User: The target is an HTH MarR-type domain-containing protein from Streptomycetaceae.

Target sequence: MKDPGERVGYLIWQLSQAYVQRLDQALRPLKLTQAQFSALVRLSRDGALSSAELARRCGITAQSMGTALRGLVERGLVERRAHPTHGKIVEMSVTAAGVELALRAEAAVEPCEQEALEPFQPHEQEQVRAYLRRMLGALNPQALGPADEQTHDGHE

Starting binder sequence: MKSIEELLDFIESIEASSLEEFKEVIREVAEELEKEITENIKDEKIREAMLKLLRNWVEIAEESDDLEFGRRIAKRFARYIRALSRQ

Computed backbone of the complex, before any changes:
């Protein structure tokens, strides 16, 4: 039997649990869950998206995204809009208050990112990002978004 | 006189040797960016959103105690202004 520490899946799961706990602590003063933070950032960056598309890009279920979005709409951070060319489709759009909070939230979580990267030299940090992007591209390419710049930053 | 896009390009690449210098540069470019947004963004809702985001960014920068953190947040700020302009 392999040692659990030798499995990439176990390492990913442990990293995810540890990182999410830090994100939750950083986001608590802003009253944002990790799902809500992810939605705000995606909408701020990518523009209006349907709830289903947003769920796919964030890597969570449609039900979890619906719950996250309801809270954001109630706070005036996101609004529902009819799609400009397909009137039956409802799109989620970030409001001005949502963009302001997204920037504030990014500032609050930045130390979490730097703590995770601290053991590495700058060029190693780029390699870590490249490897993680490659794994994510295999497991959920929707999380990398449609832009070609997002899909490839690393060299082998 | 610089356009909004030129000011955002500058914000993403601020060269400063100290945190104090960085904050001084931010204060100066923020004043110029405020004028350009006020004068050139016609949609009132978009203009208001950009001006609020600009104030928020300046507050974050003033609270910063790390130059590299400030640089990373400036890049995110510029991205968000560009996203607002595409609406």
């Amino acid at each position: 039997m392999k040692d659990p520490g030798e499995r990439v899946g176990y390492l990913i799961w442990q990293l995810s649990q540890a990182y999410v706990q830090r994100l939750d602590q950083a986001l608590r003063p802003l009253k944002l869950t990790q799902a809500q933070f992810s939605a705000l950032v995606r909408l701020s960056r990518d523009g209006a998206l349907s709830s289903a598309e947003l769920a796919r890009r964030c890597g969570i279920t449609a039900q979890s995204m619906g719950t996250a979005l309801r809270g954001l709409v109630e706070r005036g951070l996101v609004e529902r809009r009819a799609h400009p060319t397909h009137g039956k489709i409802v799109e989620m759009s970030v409001t001005a208050a949502g963009v302001e909070l997204a920037l504030r939230a990014e500032a609050a979580v930045e130390p979490c990112e730097q703590e995770a990267l601290e053991p590495f030299q700058p060029h190693e940090q780029e390699q870590v990002r490249a490897y993680l992007r490659r794994m994510l591209g295999a497991l959920n390419p929707q999380a990398l978004g449609p832009a070609d710049e997002q899909t490839h930053d690393g060299h082998e | 006189m610089k356009s909004i896009e030129e000011l955002l390009d500058f914000i993403e690449s601020i060269e400063a040797s100290s945190l104090e210098e960085f904050k001084e540069v931010i204060r100066e470019v923020a004043e110029e960016l405020e004028k350009e947004i006020t004068e050139n963004i016609k949609d009132e809702k978009i203009r208001e959103a950009m001006l609020k985001l600009l104030r928020n960014w300046v507050e974050i920068a003033e609270e910063s105690d790390d130059l590299e953190f400030g640089r990373r947040i400036a890049k995110r700020f510029a991205r968000y202004i560009r996203a607002l302009s595409r609406q």

Expert: All structures and outcomes here are computed predictions, and none has been confirmed by experiment.

User: Binder Ala83, in helix 4, only grazes target Ser44 and Arg45. How does A83N change predicted binding?

Expert: It boosts predicted binding, and this mutant becomes the running best. Asn83 rests against both residues and hydrogen-bonds to the target backbone at Leu43, Ser44 and Gly47. Binder Arg79 also gains a hydrogen bond to Arg45's backbone and a salt bridge to target Asp46. The amide probably suits the exposed backbone where this target helix ends.

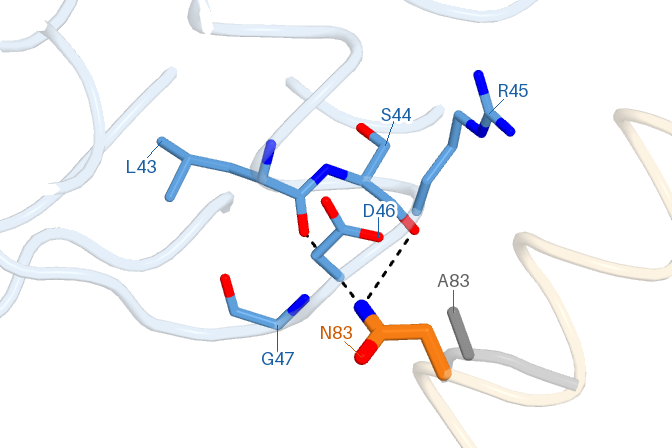
Close-up of A83N, with the old side chain gray, the new one orange and target residues Leu43 to Gly47 blue. Throughout, dashed lines are the polar contacts of just the one model drawn; the discussion ignores those that don't recur across predictions.

User: Binder Ile60, in helix 3, lies against target Leu103, Arg104 and Ala107. How does binding shift, if at all, with I60V?

Expert: It is predicted to shift far downward, so Ile60 stays. The complex can no longer be modelled with confidence, leaving no contacts to interpret. Valine may be too short to fill this spot.

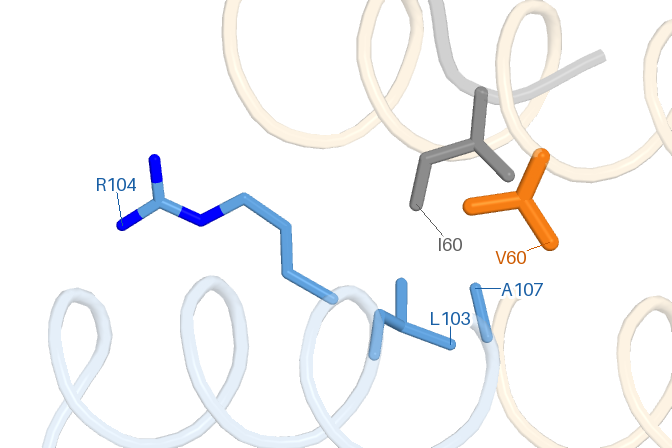
Close-up of I60V with target Leu103, Arg104 and Ala107.

User: Binder Asn56, in helix 3, touches target Glu100 and Arg104, hydrogen-bonding to the former's backbone and to the latter. Is N56V bad news for binding?

Expert: No, the prediction is good news, and N56V joins A83N in the running best. Val56 touches both residues without hydrogen bonds, while binder Lys52 leaves Glu100 and Ile60 leaves Arg104. A small nonpolar group may fit the carbon stretches of these target side chains at less cost than burying an amide.

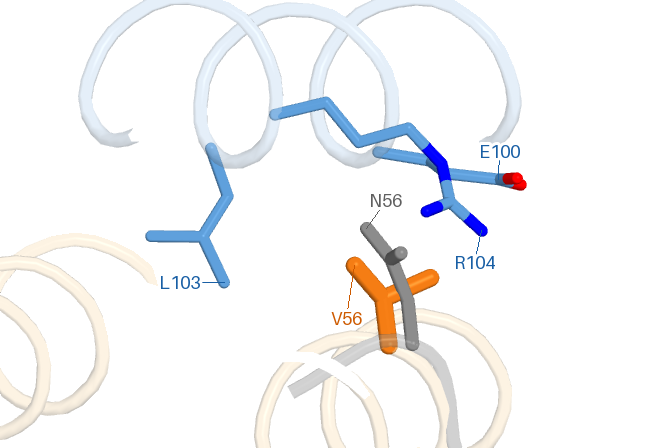
Close-up of N56V with target Glu100, Leu103 and Arg104.

User: Binder Asp66 sits in a loop with no lasting hold on the target. Which direction does binding move with D66N?

Expert: Nowhere much; the prediction stays about flat, and Asp66 remains. Asn66 has no consistent partner either, so the charge seems unimportant. Added contacts elsewhere, with target Val99 and Glu100, bring no clear gain.

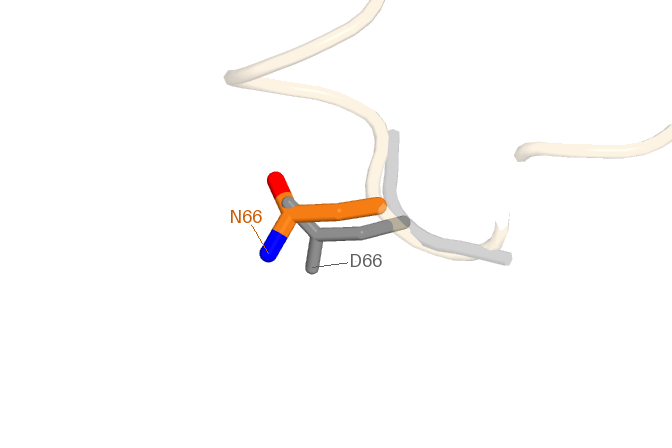
Close-up of D66N, with no target residue near enough to draw.

User: Binder Ile60 now touches target Leu103 and Ala107. Up, down or flat: how does I60E affect binding?

Expert: Down, in the prediction, so it is dropped. Glu60 forms a salt bridge with target Arg104 and keeps Ala107 but loses Leu103, which binder Val56 now touches. The charge pair apparently cannot replace nonpolar cover of this patch.

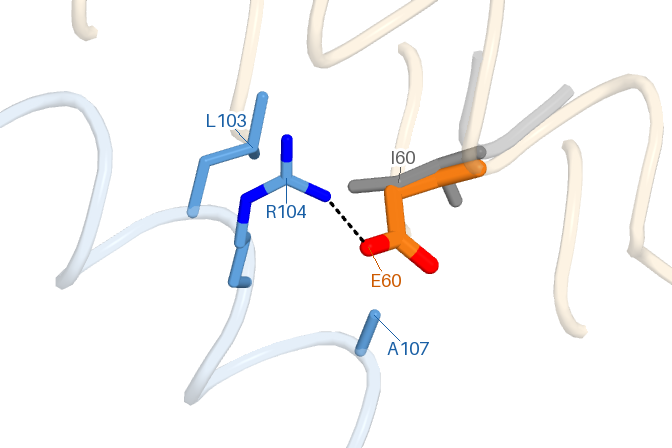
Close-up of I60E with target Leu103, Arg104 and Ala107.

User: Binder Tyr80, in helix 4, nestles among target Ser44, Arg45, Val99, Ala102 and Leu103 and hydrogen-bonds to Glu106. Briefly, what does Y80F do to binding?

Expert: It leaves predicted binding about as is, and Tyr80 stays. Phe80 loses only the hydrogen bond, suggesting that the ring matters more than the hydroxyl.

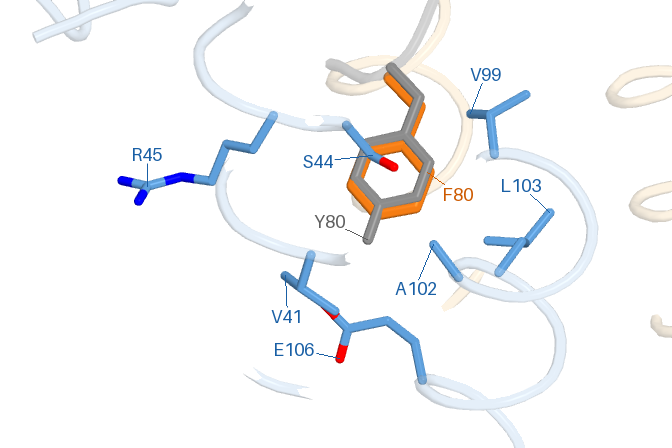
Close-up of Y80F with target residues including Ser44, Arg45, Val99, Leu103 and Glu106.

User: Binder Leu53, in helix 3, meets target Val99 and Leu103. Does binding shift with L53W?

Expert: It shifts far downward in the model, so Leu53 is retained. Trp53 loses Leu103, touches target Ala96, Val99 and Glu100, and hydrogen-bonds to Ala96's backbone. In helix 4, binder Arg72, Ile73 and Tyr80 loosen from target Glu110, Ala107 and Ala102, respectively. The bulky ring probably unseats the binder, outweighing a new salt bridge from binder Lys52 to Glu100.

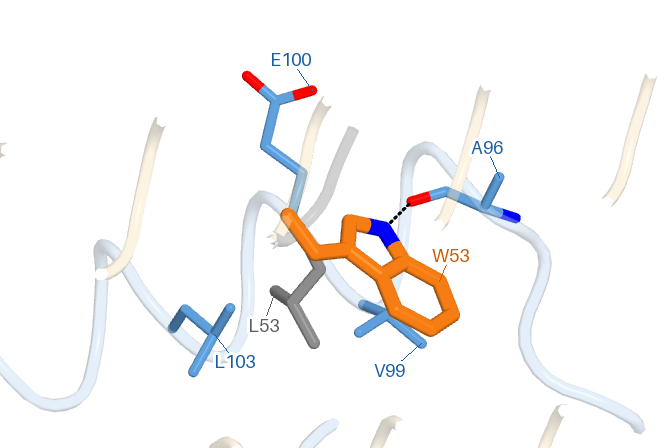
Close-up of L53W with target Ala96, Val99, Glu100 and Leu103.

User: Binder Ala49, in helix 3, touches target Ala96. Is A49V bad news for binding?

Expert: It is predicted to be neither good nor bad, and is not kept. Val49 touches the same residue, while binder Asn83 loses some hold on target Leu43 and Ser44. The extra bulk seems to find no new surface.

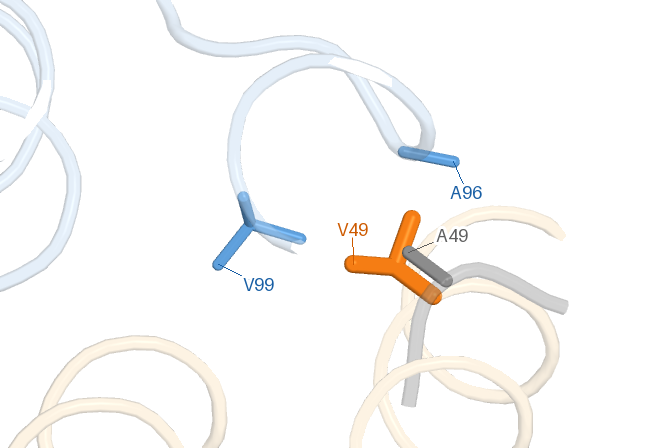
Close-up of A49V with target Ala96 and Val99.

User: Binder Trp57, in helix 3, just brushes target Leu103. Which way does binding move with W57Y?

Expert: Hardly anywhere in the prediction, so Trp57 stays. Tyr57 is equally marginal, and probably neither ring adds much to the interface.

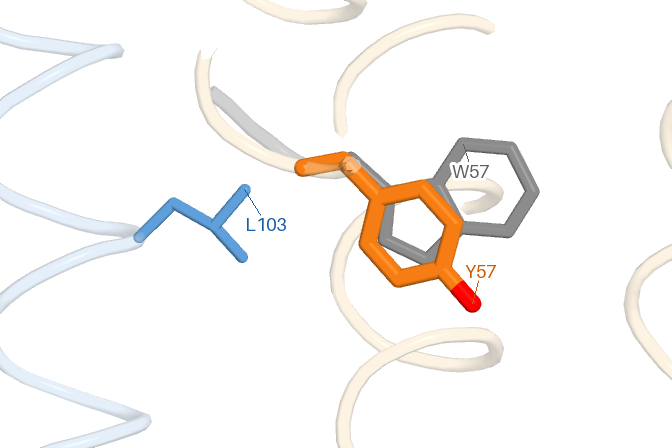
Close-up of W57Y with target Leu103.

User: Binder Arg86, at the end of helix 4, has no regular target partner. Up, down or flat for R86H?

Expert: About flat, as predicted binding goes, and Arg86 remains. His86 finds no partner either, which likely explains the indifference.

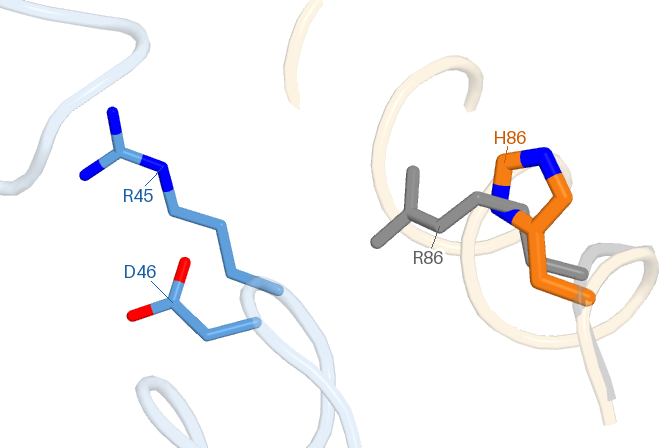
Close-up of R86H with target Arg45 and Asp46.

User: Binder Arg79, in helix 4, pairs with target Asp46 and hydrogen-bonds to Arg45's backbone, while lying against that like-charged residue. In short, how does R79I change binding?

Expert: Predicted binding is left much as is, and Arg79 stays. Ile79 keeps only the contact with Arg45, and binder Asn83 loses its bond to target Gly47. Relief of charge repulsion, with added contacts at target Val99 and Glu100, may offset the losses.

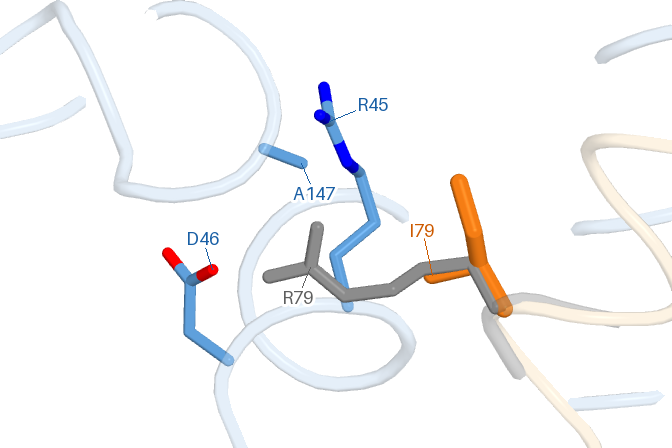
Close-up of R79I with target Arg45, Asp46 and Ala147.

User: Binder Arg72, in helix 4, leans on target Glu110 and forms a salt bridge with it. Is there any shift with R72H?

Expert: No real shift is predicted, so Arg72 remains. His72 touches and hydrogen-bonds to Glu110, and binder Lys52 gains a salt bridge to target Glu100. A full positive charge seems optional at position 72.

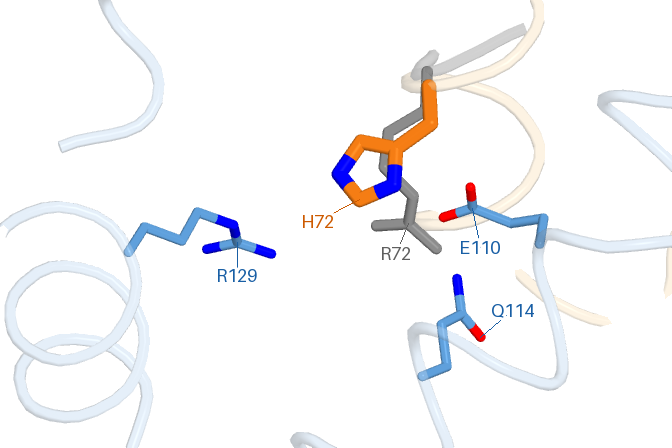
Close-up of R72H with target Glu110, Gln114 and Arg129.

User: Binder Phe10, in helix 1, makes no persistent contact with the target. Is F10Y bad news?

Expert: Neither good nor bad for predicted binding, and it is not adopted. Tyr10 also sits away from the target, so its hydroxyl presumably has nothing to offer the interface.

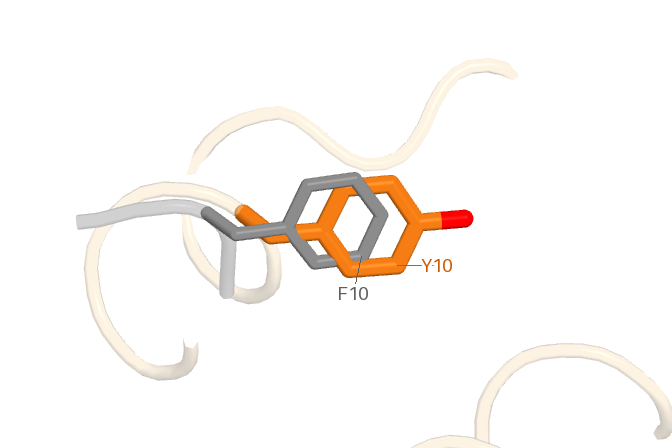
Close-up of F10Y, with no target residue near enough to draw.

User: Binder Ile60 covers target Leu103 and Ala107. Which direction does binding take with I60L?

Expert: It stays roughly level in the model, and Ile60 is kept. Leu60 covers the same pair. Together with the valine and glutamate mutants, this suggests that the site needs both isoleucine's size and its nonpolar character, while the branching can vary.

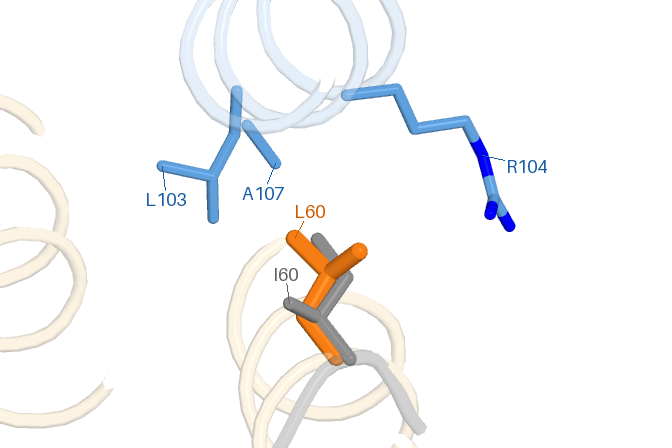
Close-up of I60L with target Leu103, Arg104 and Ala107.

User: Binder Ile73, in helix 4, contacts target Ala107. Up, down or flat for I73M?

Expert: The prediction is essentially flat, so Ile73 stays. Met73 additionally reaches target Leu103 and Glu106, but the cost of ordering a flexible side chain may cancel that benefit.

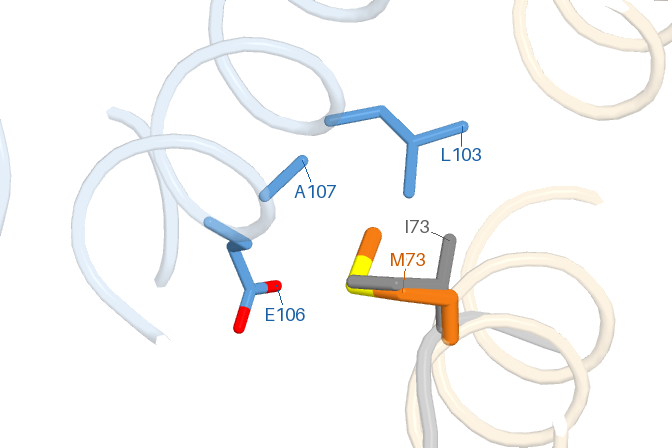
Close-up of I73M with target Leu103, Glu106 and Ala107.

User: Binder Phe69, in helix 4, rests on target Ala107 and Glu110. What does F69S do to binding?

Expert: It boosts predicted binding, and F69S joins the running best. Ser69 gives up Ala107 but still touches Glu110 and hydrogen-bonds to it and to target Gln114. A small hydroxyl probably suits this polar edge better than a large ring. Binder Lys52 and Leu53 also engage target Glu100, but they do so in the neutral R72H mutant too, making that a weaker explanation.

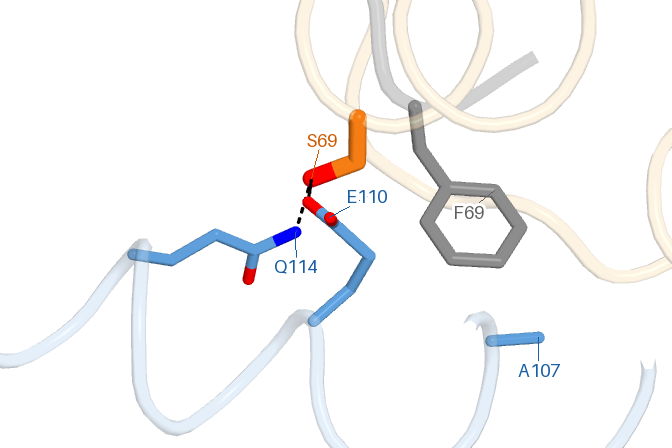
Close-up of F69S with target Ala107, Glu110 and Gln114.

User: Binder Tyr80 still touches target Ser44, Arg45, Val99, Ala102 and Leu103 and hydrogen-bonds to Glu106. How does binding shift, if at all, with Y80M?

Expert: The predicted shift is downward, so Tyr80 stays. Met80 loses Arg45 and the bond to Glu106. Since phenylalanine manages without that bond, the likely cause is the missing ring, which spans the space between two target helices.

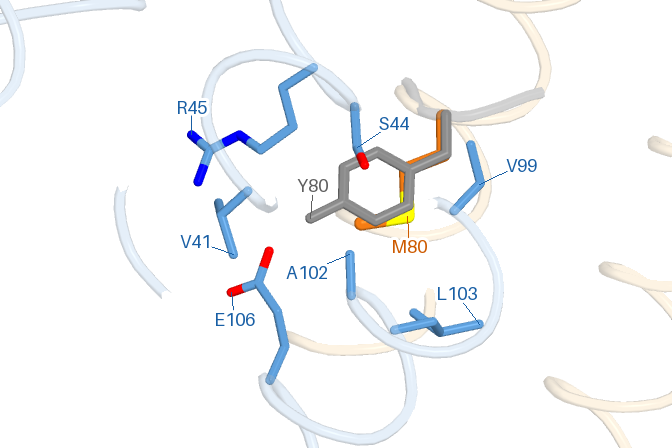
Close-up of Y80M with target residues including Ser44, Arg45, Val99, Ala102 and Leu103.

User: Starting from that same binder tyrosine and its contacts, is Y80D bad news for binding?

Expert: Yes, the prediction is bad news, and Tyr80 again remains. Asp80 touches only target Val99, and binder Asn83 loses its bonds to target Leu43 and Gly47 and its snug fit against Ser44. A short, charged side chain probably leaves this largely nonpolar site unfilled and unsettles its neighbor.

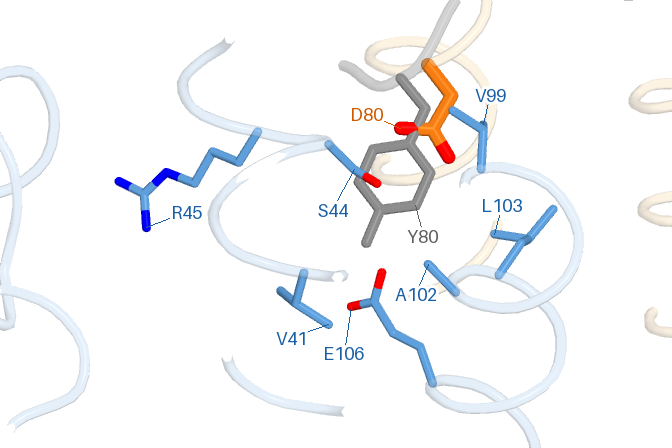
Close-up of Y80D with target residues including Ser44, Val99, Leu103 and Glu106.

User: Which design comes out best overall?

Expert: The A83N+N56V+F69S mutant has a confidently modelled interface and is predicted to bind far better than the start.

Its sequence: MKSIEELLDFIESIEASSLEEFKEVIREVAEELEKEITENIKDEKIREAMLKLLRVWVEIAEESDDLESGRRIAKRFARYIRNLSRQ

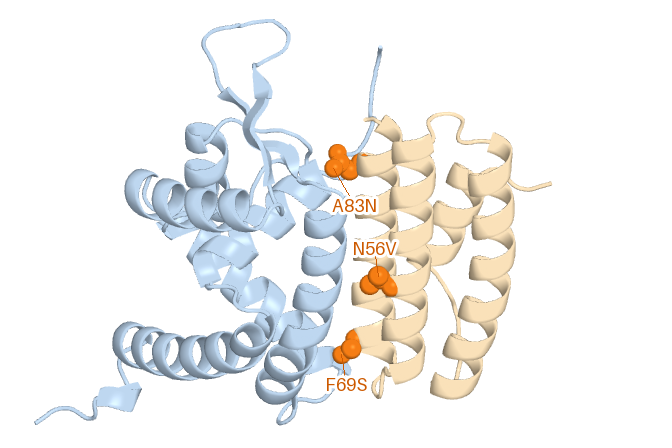
The whole final complex, with the target pale blue, the binder pale orange and the side chains changed from the start as orange spheres.

User: What does this target want from a binder?

Expert: The predictions favor a closely fitted nonpolar center, with binder helices 3 and 4 covering target Val99, Leu103 and Ala107. On the binder, that means leucine at 53, isoleucine or leucine at 60, isoleucine or methionine at 73, and tyrosine or phenylalanine at 80. Valine is preferred to asparagine at 56. Binder Phe77 and Leu84 also touch this center, though no substitution tests them.

At the edges, the predictions favor compact hydrogen-bonding side chains: binder Asn83 for the target backbone at Leu43, Ser44 and Gly47, and binder Ser69 for target Glu110 and Gln114. Salt bridges surround the center. Those from binder Arg72 and Arg79 appear replaceable individually, while those from binder Glu59 to target Arg104 and binder Arg76 to target Glu106 are untested.

The predictions argue against enlarging binder position 53 to tryptophan, shortening or charging 60, and removing the aromatic ring at 80, even where the substitution brings a new hydrogen bond or salt bridge.